The target is cytochrome c oxidase assembly factor 6 from Cryptococcaceae: MFGFGSSSSSQPEIEKPAPSREERKACWNSRDIYFGCLDKNKVLQAGDEVRRDTKGNVVPGGVCSTERMGYESNCAKAWVDYFNKRRTLELRRLATIEAAENSGNKDAAEAWRSVGGASKP

The starting binder is an antibody Fv: VH: QVQLVQSGAEVKKPGASVKVSCKASGYSFDVDGANWMRQAPGQGLEWMGWIDIDENIITYADKFQGRVTFTLDTSISTAYMELSRLRSDDTAVYYCARLSLSRSIWGIIAIWGQGTLVTVSS VL: DVVMTQSPLSLPVTLGQPASISCRSSFSLWEVPLSDNLHWYLQKPGQSPQLLIYEASNRFSGVPDRFSGSGSGTDFTLKISRVEAEDVGVYYCMQDLVNLRTFGQGTKLEIK

Binder residues are marked HC (heavy chain) or LC (light chain), and unmarked residues belong to the target. Numbering runs sequentially along each chain. All structures and binding outcomes here are predictions from a modelled interface, not measurements.

The site is largely helical and rich in basic residues. HC acidic side chains meet Arg24 and Arg31, while CDR-H3 reaches the stretch from Lys16 to Glu23 and the aromatic group of Trp28, Trp79 and Tyr82. The LC loops cover the helix from Lys85 to Thr96, along with Trp112 and Val115, and the LC framework surrounds Phe4. Each variant is compared with the parent, the best design so far.

LC Ser61Tyr, in CDR-L2, leaves predicted affinity about the same. The serine only grazes Glu13, and the tyrosine finds no lasting partner, so the larger ring seems to offer nothing at this edge. The serine stays.

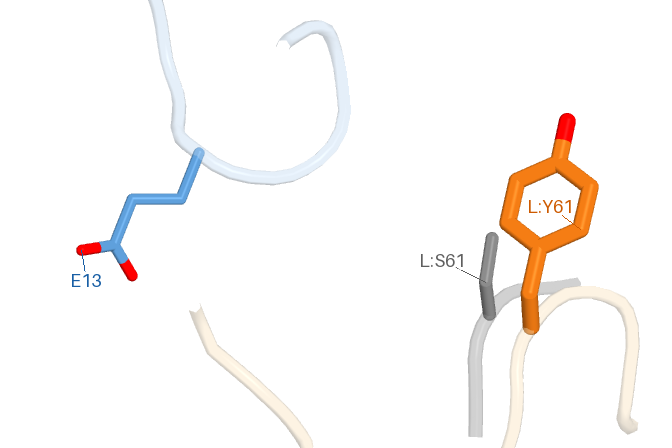
LC Ser61Tyr beside Glu13, with the old side chain in gray, the new one in orange and the target in blue. Each close-up shows one of several predicted models, with close polar atoms joined by dashes; a bond that most other predictions lack is treated as absent in the text.

With HC Arg103Ile, in CDR-H3, predicted affinity falls. The arginine lies against Lys16 and Pro19, hydrogen-bonds to the Pro17 backbone and forms a salt bridge with Glu23. Isoleucine can supply neither polar interaction, a likely cause, although the variant cannot be placed reliably on the target.

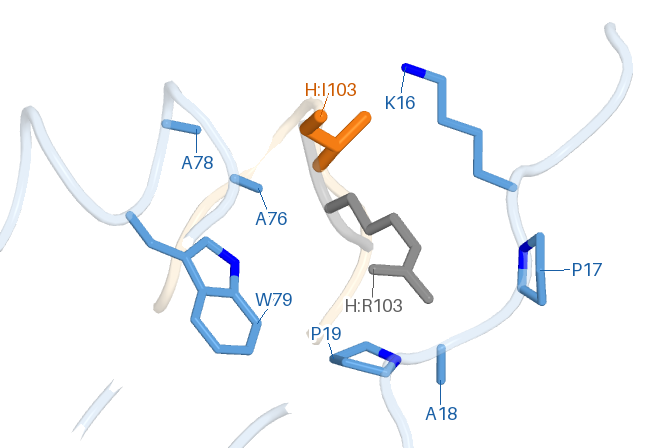
HC Arg103Ile overlaid on the parent's pose, near Lys16, Pro17, Pro19 and Trp79.

HC Asp30Phe, in CDR-H1, makes the modelled interface deteriorate sharply. The aspartate rests on Arg21 and holds Arg24 through a salt bridge and a backbone hydrogen bond. The variant's pose is uncertain, but a bulky, uncharged ring plausibly suits these arginines much less than a carboxylate does.

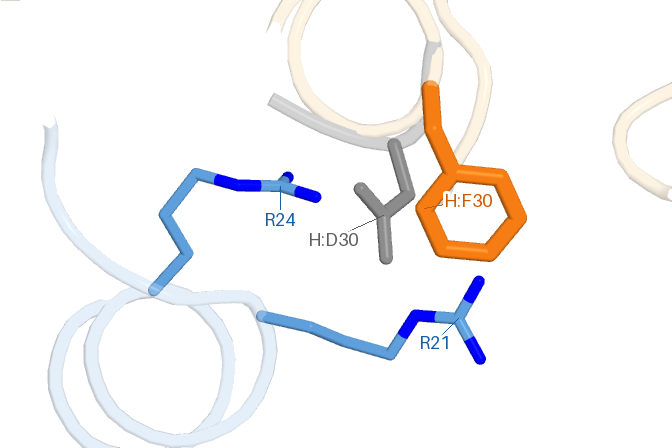
HC Asp30Phe overlaid on the parent's pose, with Arg21 and Arg24.

Predicted affinity rises with LC Asn37Phe, in CDR-L1. The asparagine's hydrogen bond to Lys85 gives way to a ring lying against Arg86 and Leu89. Leucine and the aliphatic stem of arginine offer nonpolar surface, which probably repays the lost bond. Contacts also adjust farther away, where HC Asp54 pairs with Arg24 and HC Glu55 engages Trp28. This variant becomes the parent.

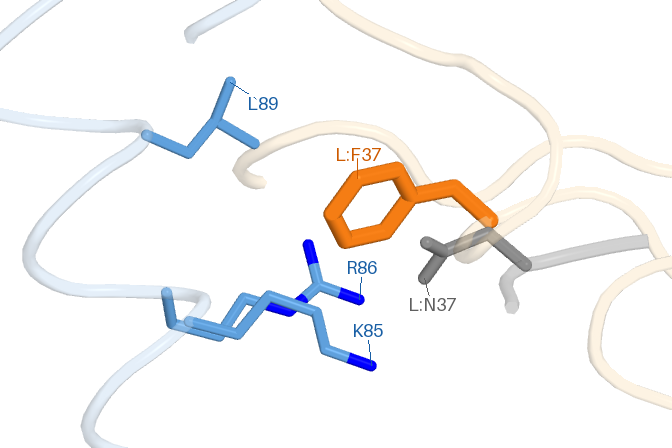
LC Asn37Phe with Lys85, Arg86 and Leu89.

HC Ile53Asp, in CDR-H2, and LC Trp30Pro, in CDR-L1, come together, and the modelled interface improves. HC position 53 only brushes Arg21 before and after. The tryptophan leans on Trp112 in this parent, whereas the proline hardly reaches Arg92. New contacts appear elsewhere, including HC Asp32 with Arg24 and LC Leu29 with Arg92. Added negative charge or a reshaped loop could be responsible, but neither substitution can be credited alone. Both are carried forward.

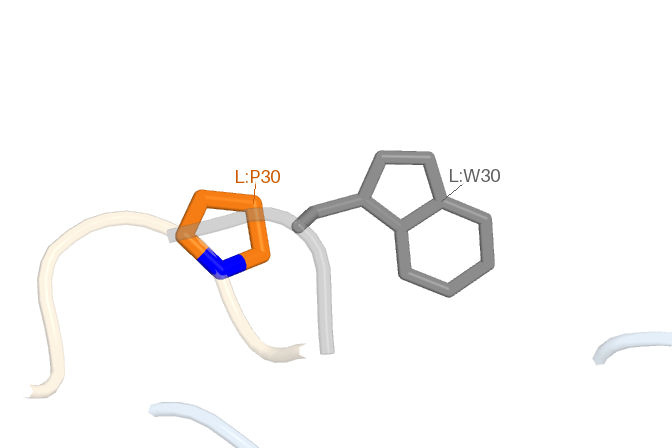
LC Trp30Pro, with the old binder overlaid on the new pose and no target residue close enough to draw.

HC Arg103Lys lowers predicted affinity. Lysine keeps the charge but settles against Ala76, giving up the contacts with Lys16, Pro17, Pro19 and Glu23. Positive charge alone therefore seems insufficient, and the reach and hydrogen-bonding geometry of arginine's guanidinium group probably matter.

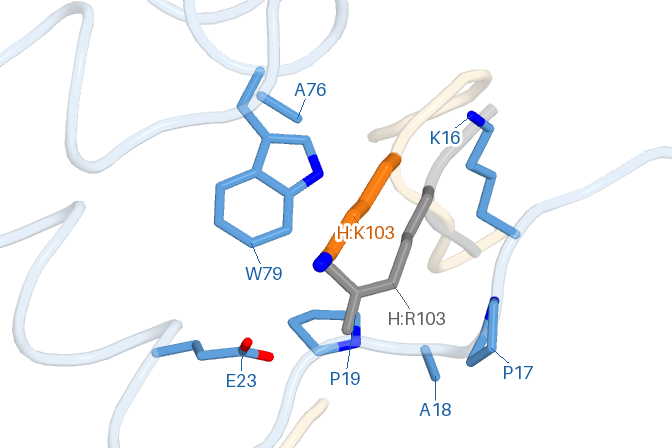
HC Arg103Lys with Lys16, Pro17, Pro19, Glu23 and Ala76.

The modelled interface deteriorates with LC Leu29Asp, in CDR-L1. Leucine fits against Arg92, Arg93 and Thr96, while aspartate makes a salt bridge to Arg92 and a hydrogen bond to Trp112. These look attractive, but they may not repay the lost packing and the cost of stripping water from a carboxylate.

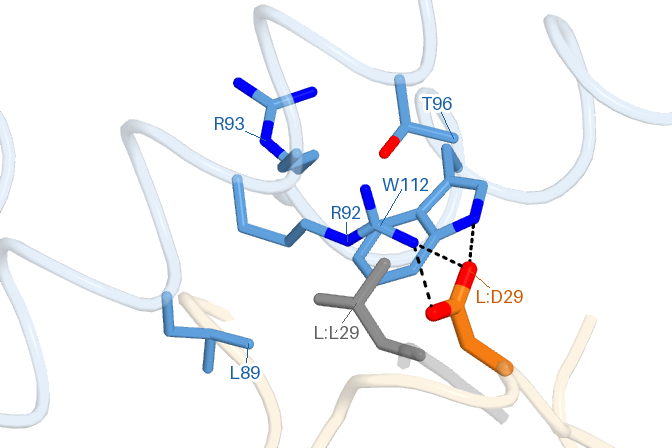
LC Leu29Asp among Arg92, Arg93, Thr96 and Trp112.

When HC Arg103Trp is paired with LC Glu31Tyr, predicted affinity falls. The tryptophan preserves the packing on Lys16 and Pro19 and the bond to the Pro17 backbone, and adds contact with Trp79, but it cannot form the salt bridge to Glu23. In CDR-L1, the tyrosine likewise stays against Arg92 without the glutamate's charge pairing. Either loss could contribute.

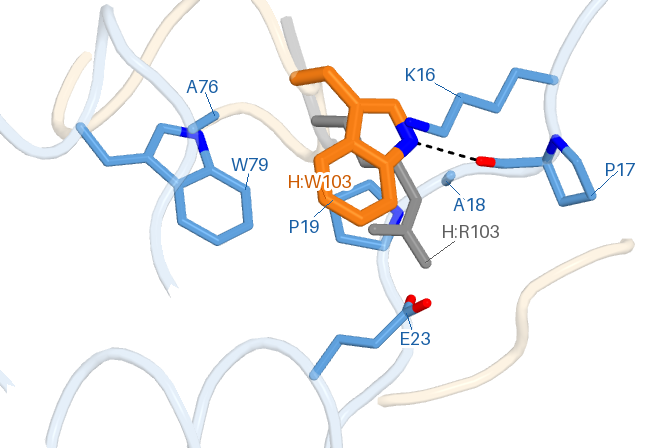
HC Arg103Trp with Lys16, Pro17, Pro19, Glu23 and Trp79.

HC Phe29Ser, in CDR-H1, makes no appreciable difference to the modelled interface. Neither side chain keeps hold of the target, which may explain why removing the ring is tolerated. The parent is retained.

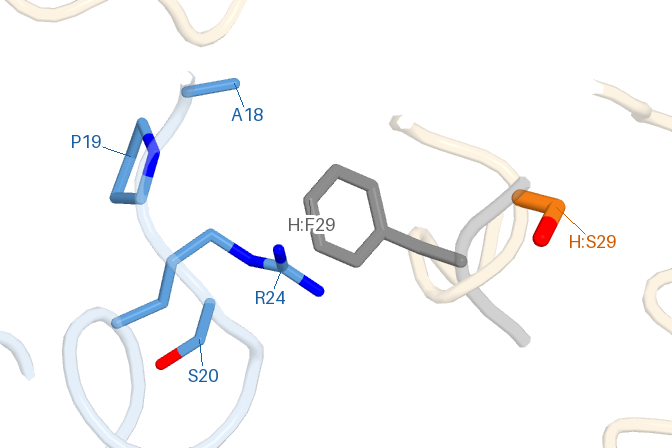
HC Phe29Ser with Ala18, Pro19, Ser20 and Arg24.

Predicted affinity holds roughly steady with HC Asp32Trp, in the same loop. The aspartate's salt bridges to Arg21 and Arg24 disappear, and the tryptophan has no stable contact. HC Asp30 picks up a bridge to Arg24, however, suggesting that neighbouring acids can cover for one another. The substitution is not kept.

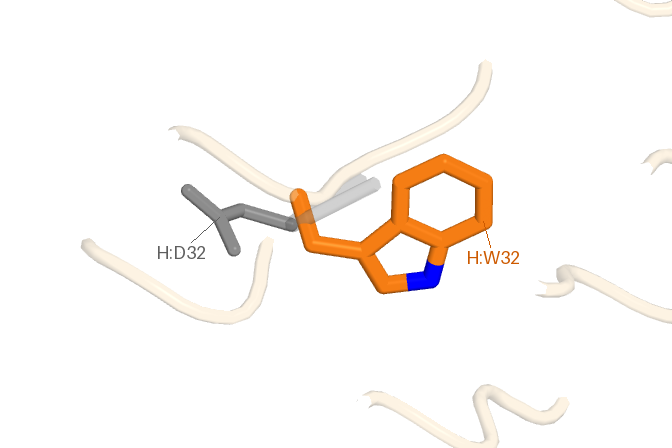
HC Asp32Trp, with the old binder overlaid on the new pose and no target residue within drawing range.

Combining HC Leu101Phe with HC Arg103Ser, both in CDR-H3, sends predicted affinity steeply down. Like the leucine, the phenylalanine only skims the target near Pro19. The serine loses the arginine's network and scarcely reaches Ala76 and Ala78, while HC salt bridges to Arg21 and Arg24 also go. This fits the other replacements of HC Arg103, though the phenylalanine may share the blame.

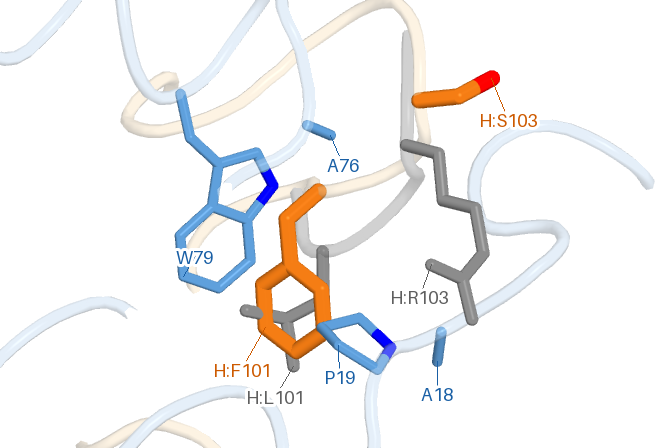
HC Leu101Phe and HC Arg103Ser near Ala18, Pro19, Ala76 and Trp79, with the old binder overlaid on the new pose.

With HC Ser102Asp and HC Ser104Ile, the modelled interface deteriorates severely. Local contacts explain little: HC position 102 keeps its backbone hydrogen bond to Trp79, and HC position 104 remains at the fringe near Ala78. The binder shifts, however, and HC Asp32 and HC Trp106 lose Arg24. The loop may need small residues here, but the two effects cannot be separated.

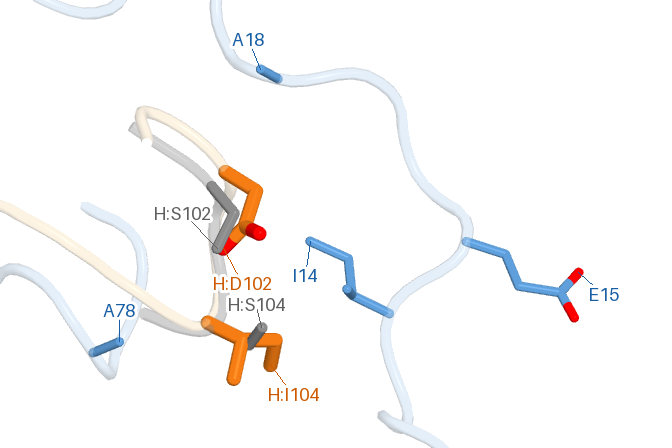
HC Ser102Asp and HC Ser104Ile with Ile14, Glu15, Ala18 and Ala78.

HC Gly107Gln, also in CDR-H3, brings a large fall in predicted affinity. Glutamine presses on Tyr82, which glycine only approaches, but the pose moves and LC Glu55 loses its salt bridge to Lys85. There may be too little room for a side chain, or the loop may need glycine's backbone freedom.

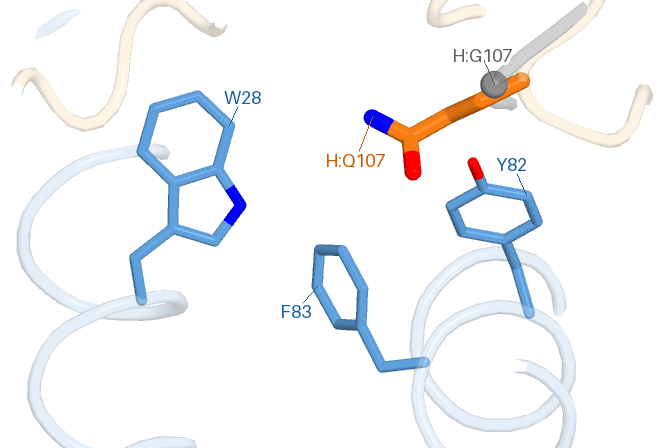
HC Gly107Gln with Trp28, Tyr82 and Phe83.

After HC Ile105Phe, predicted affinity is essentially unchanged. Both residues make only glancing contact with Ala78, so this CDR-H3 side chain appears to contribute little directly. The isoleucine remains.

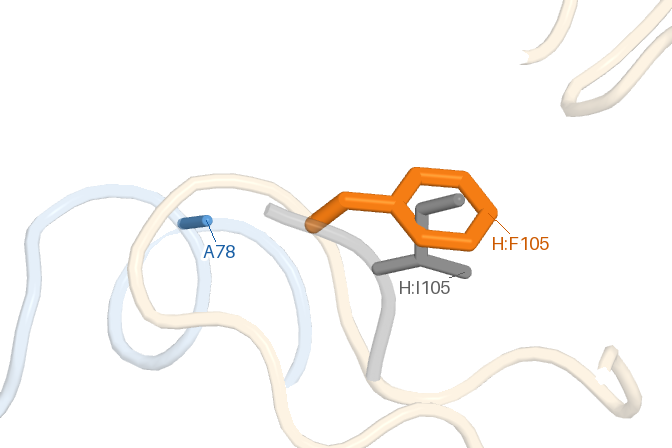
HC Ile105Phe beside Ala78.

HC Phe29Tyr leaves the modelled interface on a par with the parent's and is not adopted. Nearby acids rearrange their contacts with Arg21 and Arg24, but tyrosine, like phenylalanine and serine here, never settles on the target.

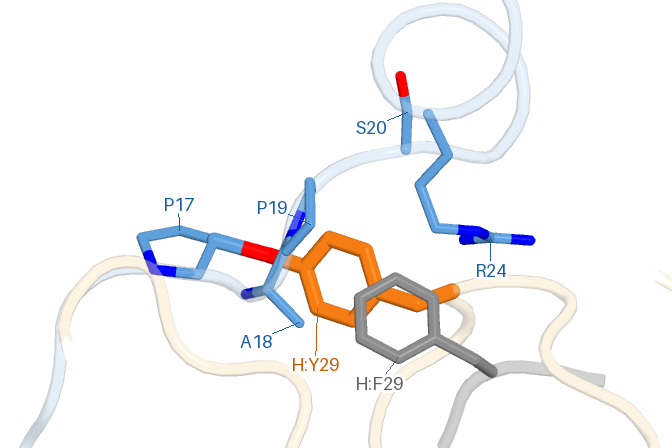
HC Phe29Tyr with Pro17, Ala18, Pro19, Ser20 and Arg24.

With HC Trp106Pro, in CDR-H3, predicted affinity rises. Tryptophan spans Arg24, Trp28, Trp79 and Tyr82, while the compact proline keeps Trp79 and Tyr82 and adds Ala78. HC Leu101 now lies against Arg24 and Trp79, and HC Ser104 hydrogen-bonds to Glu15. Proline may stiffen the loop and free space for its neighbours to engage. The substitution is kept.

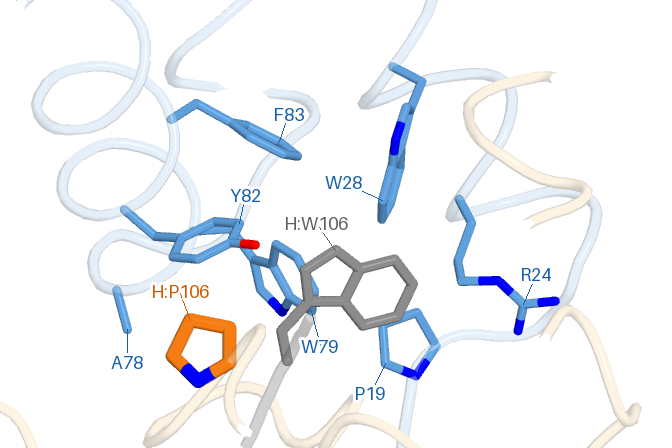
HC Trp106Pro among Arg24, Trp28, Ala78, Trp79 and Tyr82.

The best design overall carries HC Ile53Asp, HC Trp106Pro, LC Trp30Pro and LC Asn37Phe. Its interface is modelled with confidence, and its predicted affinity is far above that of the start. Its sequence is: VH: QVQLVQSGAEVKKPGASVKVSCKASGYSFDVDGANWMRQAPGQGLEWMGWIDDDENIITYADKFQGRVTFTLDTSISTAYMELSRLRSDDTAVYYCARLSLSRSIPGIIAIWGQGTLVTVSS VL: DVVMTQSPLSLPVTLGQPASISCRSSFSLPEVPLSDFLHWYLQKPGQSPQLLIYEASNRFSGVPDRFSGSGSGTDFTLKISRVEAEDVGVYYCMQDLVNLRTFGQGTKLEIK

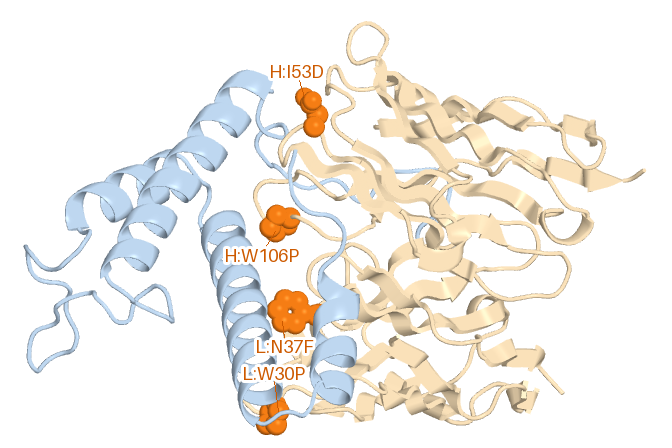
The final complex, with the target in pale blue, the binder in pale orange and the substituted side chains as orange spheres.

Against this target, the predictions favor acidic residues at HC positions 30, 32, 54 and 55, facing Arg21, Arg24 and Arg31, although HC Asp32 can be spared. In CDR-H3 they favor HC Arg103, which reaches both Glu23 and the Pro17 backbone, and the compact HC Pro106 and HC Gly107 beside Tyr82. Along the helix from Lys85 to Thr96, they favor nonpolar packing from LC Leu29 and LC Phe37, bordered by acids that pair with Lys85, Arg86 and Arg92. The contacts of LC Phe27 with Trp112 and of the LC framework with Phe4 persist, but no variant tests them.

The predictions argue against replacing HC Arg103, even with lysine, putting phenylalanine at HC position 30, enlarging HC Gly107, or exchanging the serines flanking HC Arg103 together for acidic and bulky residues. Nor is an acid favored beside every target arginine, as LC position 29 shows. Aromatic substitutions at loosely engaged sites, namely HC positions 29 and 105 and LC position 61, bring no expected gain.